The target was a stress-response A/B barrel domain-containing protein from Bacteroidia.

Target sequence: MIKHIAMFKFKAFDSAEEKEKYHNRLQNAFDGLEEKIPEIKFLQIGFDQLHSDASFDFIVNVDIENMDALPLYANHPEHLKAVSIVKEMVAERKVIDYEF

Starting nanobody, numbered sequentially along the chain: EVQLVESGGGLVEAGGSLRLSCVASGLTDFIEVMAWFRQVPGQEREFVSHISRDGSSTYYADSVKGRFTISRDNAKNAMYLQMNELKPDDTAVYYCAAGVVSTPGSYGPKYYGFWGQGTQVTVSS

Co-folded model of the target and the binder:
Amino acid sequence: MIKHIAMFKFKAFDSAEEKEKYHNRLQNAFDGLEEKIPEIKFLQIGFDQLHSDASFDFIVNVDIENMDALPLYANHPEHLKAVSIVKEMVAERKVIDYEF
Amino acid sequence: EVQLVESGGGLVEAGGSLRLSCVASGLTDFIEVMAWFRQVPGQEREFVSHISRDGSSTYYADSVKGRFTISRDNAKNAMYLQMNELKPDDTAVYYCAAGVVSTPGSYGPKYYGFWGQGTQVTVSS
Repeated sequence: MIKHIAMFKFKAFDSAEEKEKYHNRLQNAFDGLEEKIPEIKFLQIGFDQLHSDASFDFIVNVDIENMDALPLYANHPEHLKAVSIVKEMVAERKVIDYEF
Repeated sequence: EVQLVESGGGLVEAGGSLRLSCVASGLTDFIEVMAWFRQVPGQEREFVSHISRDGSSTYYADSVKGRFTISRDNAKNAMYLQMNELKPDDTAVYYCAAGVVSTPGSYGPKYYGFWGQGTQVTVSS
């Protein structure tokens, strides 16, 4: 099993209302994605609650069967739709992939 | 979204050379691998070559190995295919493809999320 974790730090939002709308769009884009993409064995997203200087803003946590299946998930059309939404506000991205 | 635009196709005599170019725009920071495929009408897309973002990993189909060279220029978001010793069997529409993850052995079209419109290469005997 491969654990794929992506963490994102967002650009500043113009208002609390714009931030909330954006978080809802992200939630909707990832909701049910594991049912559309067979290679996903586990999916969880999270919005940071600590808000420290060391904190990022958003996390995607995915389990994939193996390393050969990772590109099938990553390049899947439904996943790329979600990526396009993330990209609108992303300022920084970090990723880790490991076998477990 | 990523847009891929190919150029450099045309008509060439057998034994000749062509250089294909593919320029990427849009979400290019997320691209980790680029590739060339080719297709003859009525057949599936055939893998030709791919190259990683940093250029450190390249791979060629056996049918083109030693004759074709893939390269890239990250400053221009461009990938190139130098095609030498062209044969009539190389006649096809050549497609640029891109993916957001690269792993060893991922050579089929399903491993690529973005595609260009293609450029015709015709090799006359």

All structures and outcomes here were computed, and none was confirmed by experiment.

Trial 1 made T103V and Y111K, and with them the starting design was predicted to be outperformed as a binder. Both sites lay in CDR3. Binder K111 kept the tyrosine's contacts with target P71, L72 and N75, and added a salt bridge and a hydrogen bond to target D68, which binder S106 now also reached. Binder V103 lay against target M67 and P71, as the threonine had. The new charge pair was a plausible cause, though neither substitution was isolated. This variant became the working design.

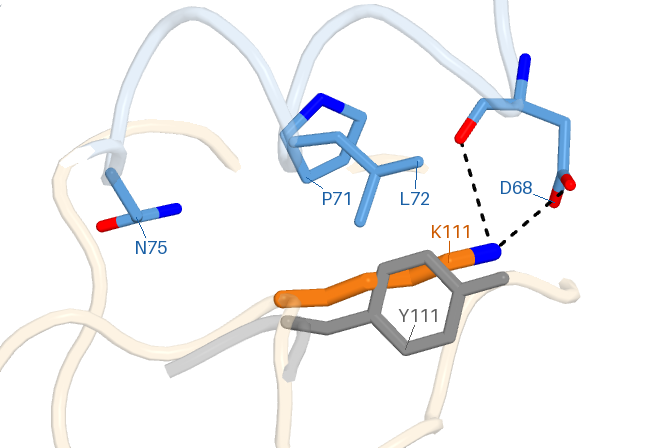
Binder Y111K, with the old side chain in gray, the new one in orange and target D68, P71, L72 and N75 in blue. In every panel, a dashed line is a polar contact in that particular model; the text counts only contacts that most of the models share.

In trial 2, the D29Y, F30I and V101S variant's predicted affinity fell sharply. In the binder's CDR1, D29 had grazed target K87 and F30 had rested on target V83 and K87, while V101 in CDR3 had covered target L70, P71 and A74. The variant could not be placed reliably, so the loss of nonpolar packing was only a possible explanation.

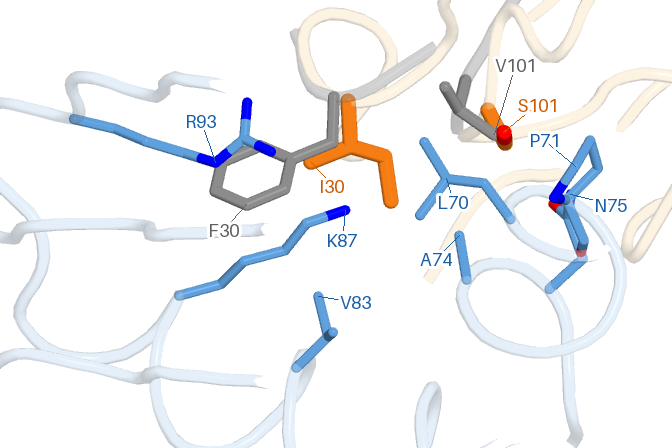
Binder V101S and F30I, laid onto the earlier design's pose, with target L70, P71, A74, V83 and K87.

Once V100L was introduced in trial 3, the modelled interaction strengthened. The CDR3 valine had touched target A74 and L80 and made a backbone hydrogen bond to target N75. Leucine preserved these and extended to target V83, suggesting that the longer side chain filled this hydrophobic helical surface better. L100 was carried forward.

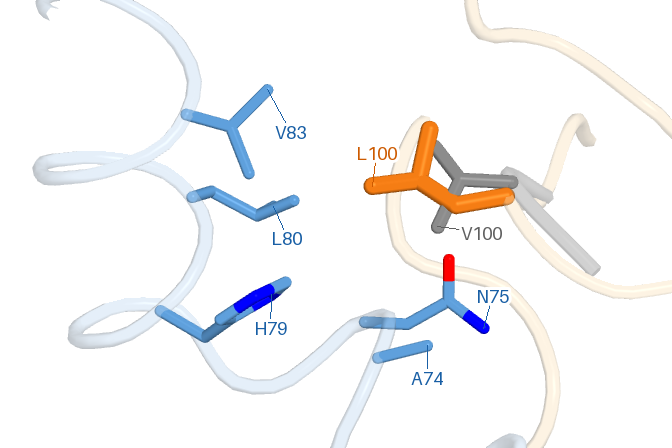
Binder V100L with target A74, N75, L80 and V83.

Due to G105H and Y112S in trial 4, the computed interaction was severely undermined. These CDR3 residues had been marginal at the interface, G105 beside target D68 and Y112 beside target N75. No dependable binding arrangement emerged for the variant, and such light contacts did not explain so large a loss.

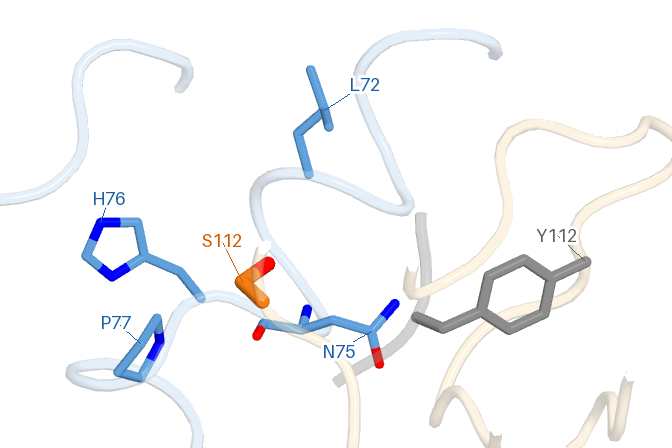
Binder Y112S, laid onto the earlier design's pose, with target L72, N75, H76 and P77.

As for L27E, G99R and Y112W in trial 5, predicted binding suffered greatly. Binder L27, in CDR1, had leaned on target K87, while binder G99 and Y112 had skimmed target N75. Glutamate could in principle pair with that lysine, but the complex was too uncertain to show it. Crowding from the larger CDR3 side chains may have contributed.

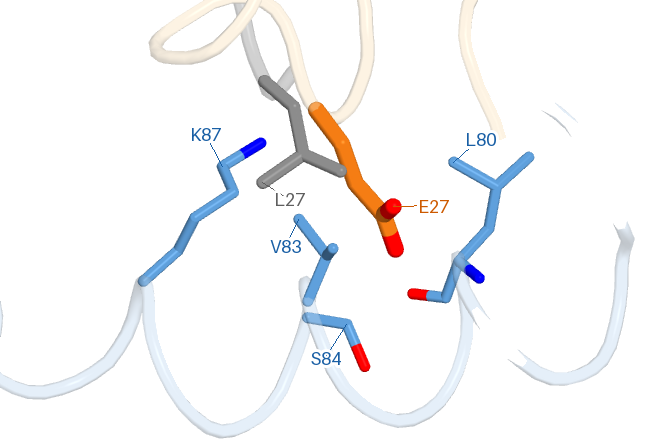
Binder L27E with target L80, V83, S84 and K87.

When L100Y and F114Y went ahead in trial 6, the working design remained the better predicted binder. Binder Y100 gave up the leucine's contact with target A74 and hydrogen-bonded to target K87, as did the backbone of binder L27. Y114, in CDR3, met target L80 as the phenylalanine had. The added hydrogen bonds brought no net benefit, perhaps because hydroxyl-bearing rings suited this largely nonpolar patch less well.

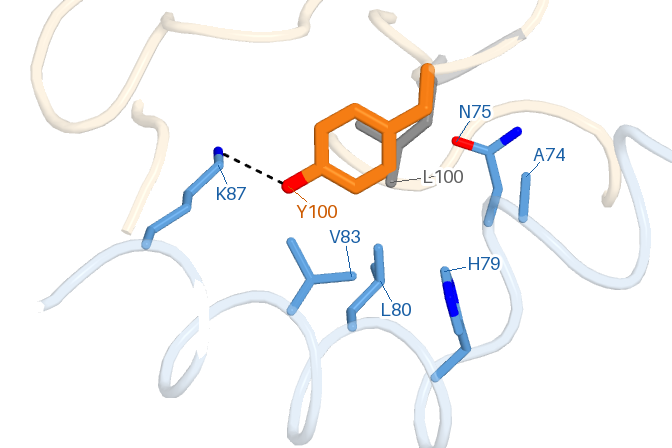
Binder L100Y with target A74, N75, L80, V83 and K87.

In trial 7, the L27I, V103G and K111R variant's computed affinity decreased steeply. Glycine at binder position 103 lost target M67 and only brushed target P71. Binder R111 kept the hydrogen bond to the backbone of target D68 but not the salt bridge, and binder S106 also let go of that aspartate. Binder I27 stayed against target K87 and gained a backbone hydrogen bond to it, apparently too little to offset the CDR3 losses.

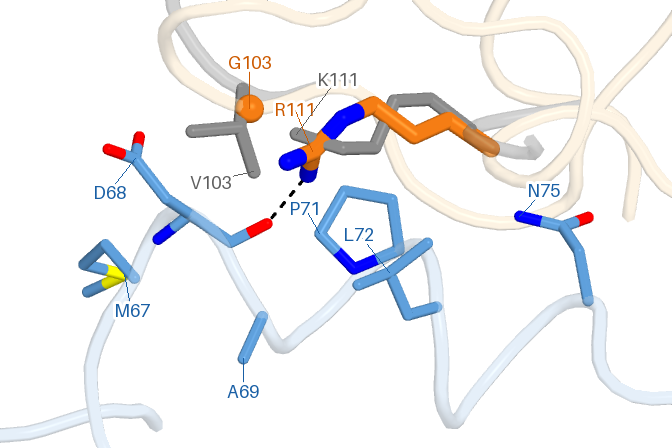
Binder K111R and V103G with target M67, D68, P71, L72 and N75.

Once G99S and K110E entered CDR3 in trial 8, the predicted interaction grew stronger. Serine supplied a hydrogen bond to target N75, which glycine had hardly reached, while binder position 110 stayed peripheral. Elsewhere, binder E32 formed a salt bridge with target R93, binder V103 reached target L70, and binder F114 met target N75. In exchange, binder L100, S106 and K111 lost contacts with target L80, D68 and P71, respectively. The serine's bond may have helped, but its effect could not be separated from the rest. Both substitutions were kept.

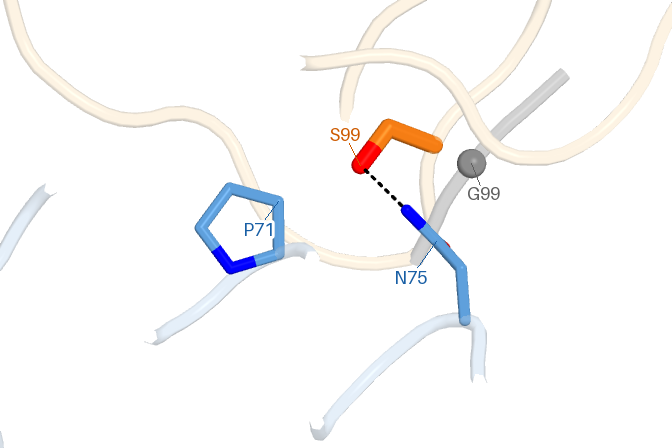
Binder G99S with target P71 and N75.

With G108R in trial 9, the modelled interaction was essentially undisturbed. Neither glycine nor arginine at this CDR3 position engaged the target consistently, so the added charge had no lasting partner there. Binder P104 settled against target M67 without evident benefit, and the substitution was not adopted.

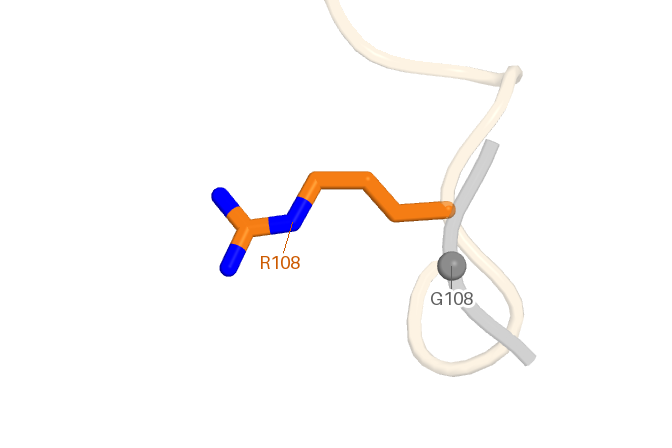
Binder G108R, with no target residue near enough to draw.

In the case of D29E, L100T and V101L in trial 10, expected binding suffered heavily. Binder D29 had formed a salt bridge with target K87, binder L100 had contacted target A74 and N75, and binder V101 had sat on target L70, P71 and A74. The variant's position was unresolved. Even these fairly modest changes in length, shape and polarity may together have spoiled a close fit.

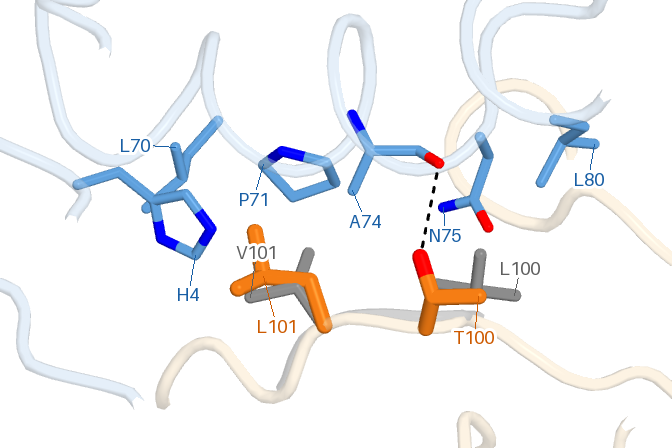
Binder V101L and L100T with target L70, P71, A74, N75 and L80.

Trial 11 restored starting residues through S99G and K111Y, which left the working design the better predicted binder by far. The serine's hydrogen bond to target N75 and the lysine's salt bridge to target D68 disappeared, along with binder V103's contact with target L70 and binder F114's with target N75. Tyrosine regained its old contacts with target P71, L72 and N75, but these seemed a poor replacement.

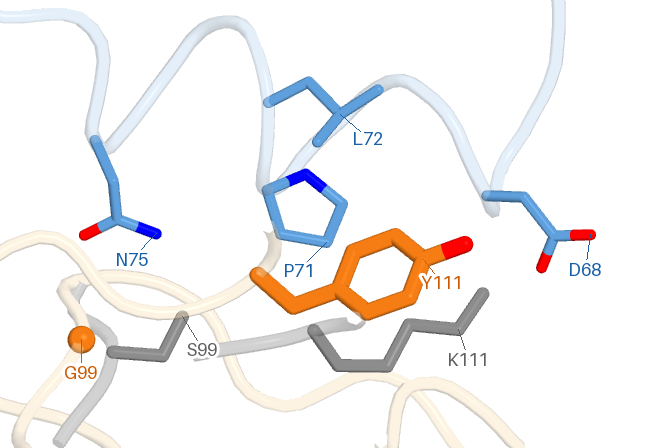
Binder K111Y and S99G with target D68, P71, L72 and N75.

In trial 12, the G26P and L100D variant's predicted affinity dropped markedly. Binder G26, in CDR1, had lain at the edge of target K87, and binder L100 against target A74. No trustworthy complex was obtained. Aspartate would bring charge to a hydrophobic surface and proline would restrict the loop's backbone, so either could have been responsible.

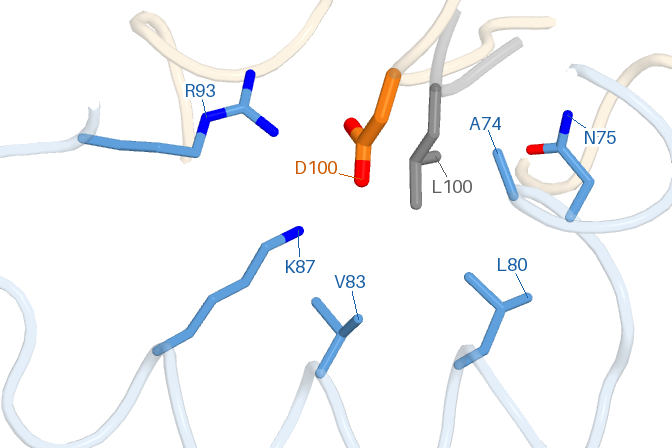
Binder L100D with target A74, N75, L80 and V83.

Once P104R and K111F were introduced in trial 13, the computed interaction weakened greatly. In CDR3, R104 lacked even the proline's faint contact with target M67, and binder F30 parted from target V90. Binder F111 still touched target D68 but could not pair with its charge, which again pointed to the value of the lysine's salt bridge.

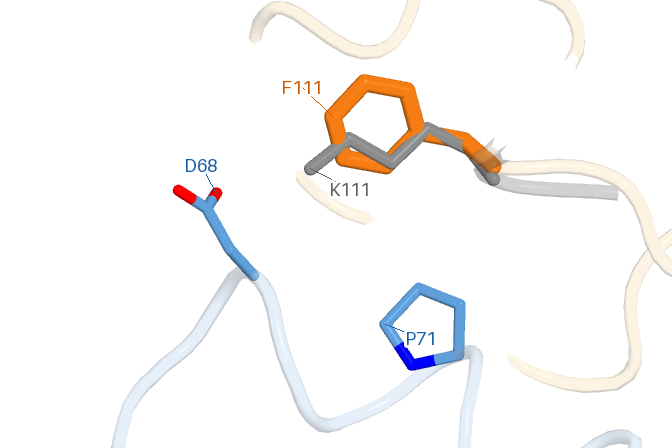
Binder K111F with target D68 and P71.

Due to S106L, Y107E and G108R in trial 14, the predicted interaction was reinforced. None of these CDR3 positions had held a stable target contact in the working design, and L106 and E107 still held none, but R108 now formed a salt bridge with target D68. Binder P104 closed onto target M67, and binder F30 left target V90. Since G108R alone had been neutral, the neighbouring substitutions may have helped orient the arginine. All three were carried forward.

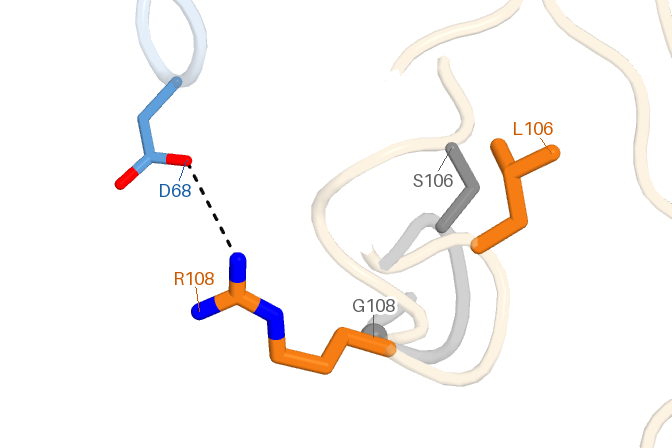
Binder G108R and S106L with target D68.

As for Y112N in trial 15, modelled binding suffered severely. Tyrosine and asparagine both made only glancing contact with target N75. Elsewhere, binder G26 lost a backbone hydrogen bond to target K87 and binder P104 left target M67, although binder K111 gained packing against target D68. The direct contacts did not explain the result, and the aromatic ring may instead have supported the shape of CDR3.

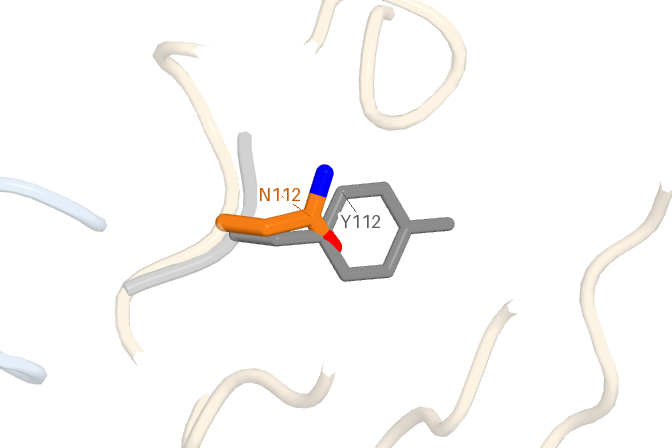
Binder Y112N, with no target residue within drawing range.

When S57R went ahead in trial 16, the working design was roughly matched in predicted binding. This CDR2 position made no persistent contact with the target as either serine or arginine, which fitted its indifference to a larger, charged side chain. S57 was retained.

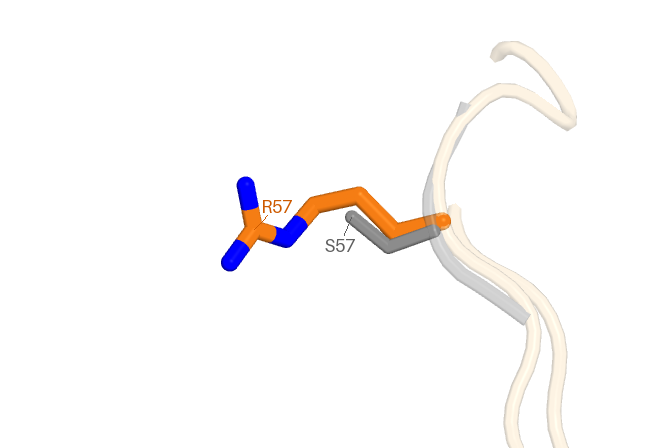
Binder S57R, with no target residue close enough to show.

In trial 17, the S99N and F114W variant's expected affinity decreased substantially. Binder S99 had hydrogen-bonded to target N75, and binder F114 had lain against target N75 and L80. The variant had no well-defined placement, though enlarging both side chains beside the same asparagine could have overcrowded the site.

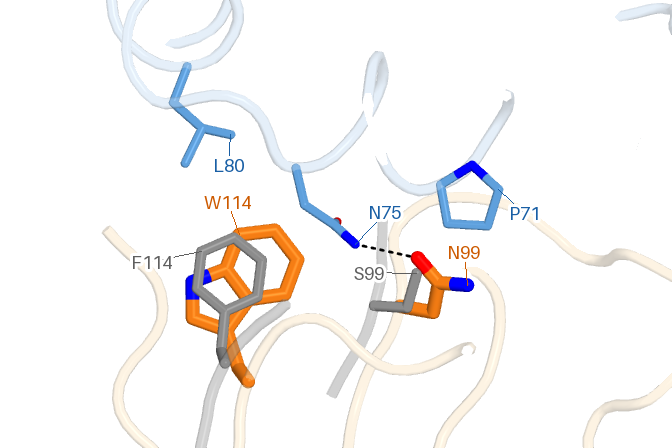
Binder F114W and S99N with target P71, N75 and L80.

Once S99T and P104V were introduced in trial 18, the predicted interaction became much weaker. Threonine preserved the serine's hydrogen bond to target N75, whereas valine lost the proline's contact with target M67. That lost packing, a less constrained loop or the threonine's extra methyl group could each have contributed.

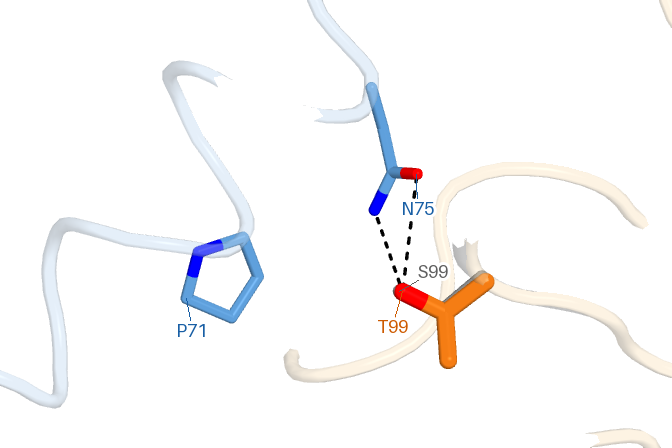
Binder S99T with target P71 and N75.

The best design overall came from trial 14 and was predicted to bind far better than the start, with a confidently modelled interface. It carried G99S, V100L, T103V, S106L, Y107E, G108R, K110E and Y111K.

Final sequence: EVQLVESGGGLVEAGGSLRLSCVASGLTDFIEVMAWFRQVPGQEREFVSHISRDGSSTYYADSVKGRFTISRDNAKNAMYLQMNELKPDDTAVYYCAASLVSVPGLERPEKYGFWGQGTQVTVSS

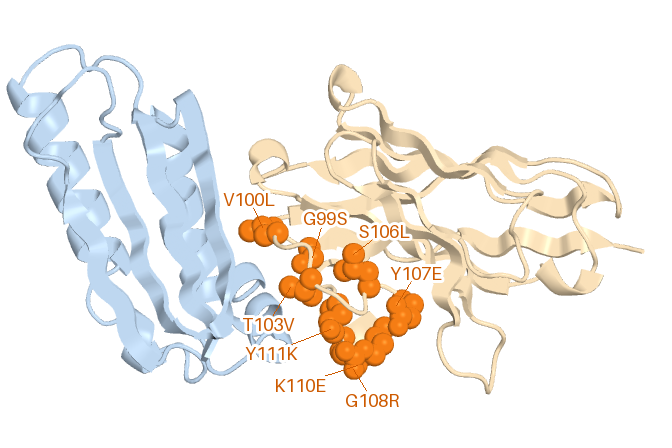
The whole final complex, with the target in pale blue, the binder in pale orange and side chains that differ from the start as orange spheres.

The predictions favored a binder whose CDR3 laid nonpolar side chains along the target's helices. Binder L100, V101, V103 and P104 together covered target M67, L70, P71 and A74, and binder F114 covered target N75 and L80. Leucine at binder position 100 was the only improvement shown by a lone substitution. Around this patch, the better designs placed a small hydrogen-bonding serine at binder position 99 for target N75 and a lysine at 111 for target D68. Binder R108 also paired with that aspartate, but only alongside L106 and E107. In CDR1, hydrophobic L27 and F30 rested around target V83 and K87, the backbone of binder G26 bonded to target K87, and the binder's acidic E32 paired with target R93.

The predictions also favored keeping binder Y112 despite its slight contact, since every variant that replaced it fared far worse. The other warnings came from combined substitutions and were less certain individually. On the binder, they argued against anything larger than serine at 99, polar or charged residues at 100, glycine at 103, aromatic residues or arginine at 111, and replacing V101, P104, F114 or the CDR1 residues facing target K87.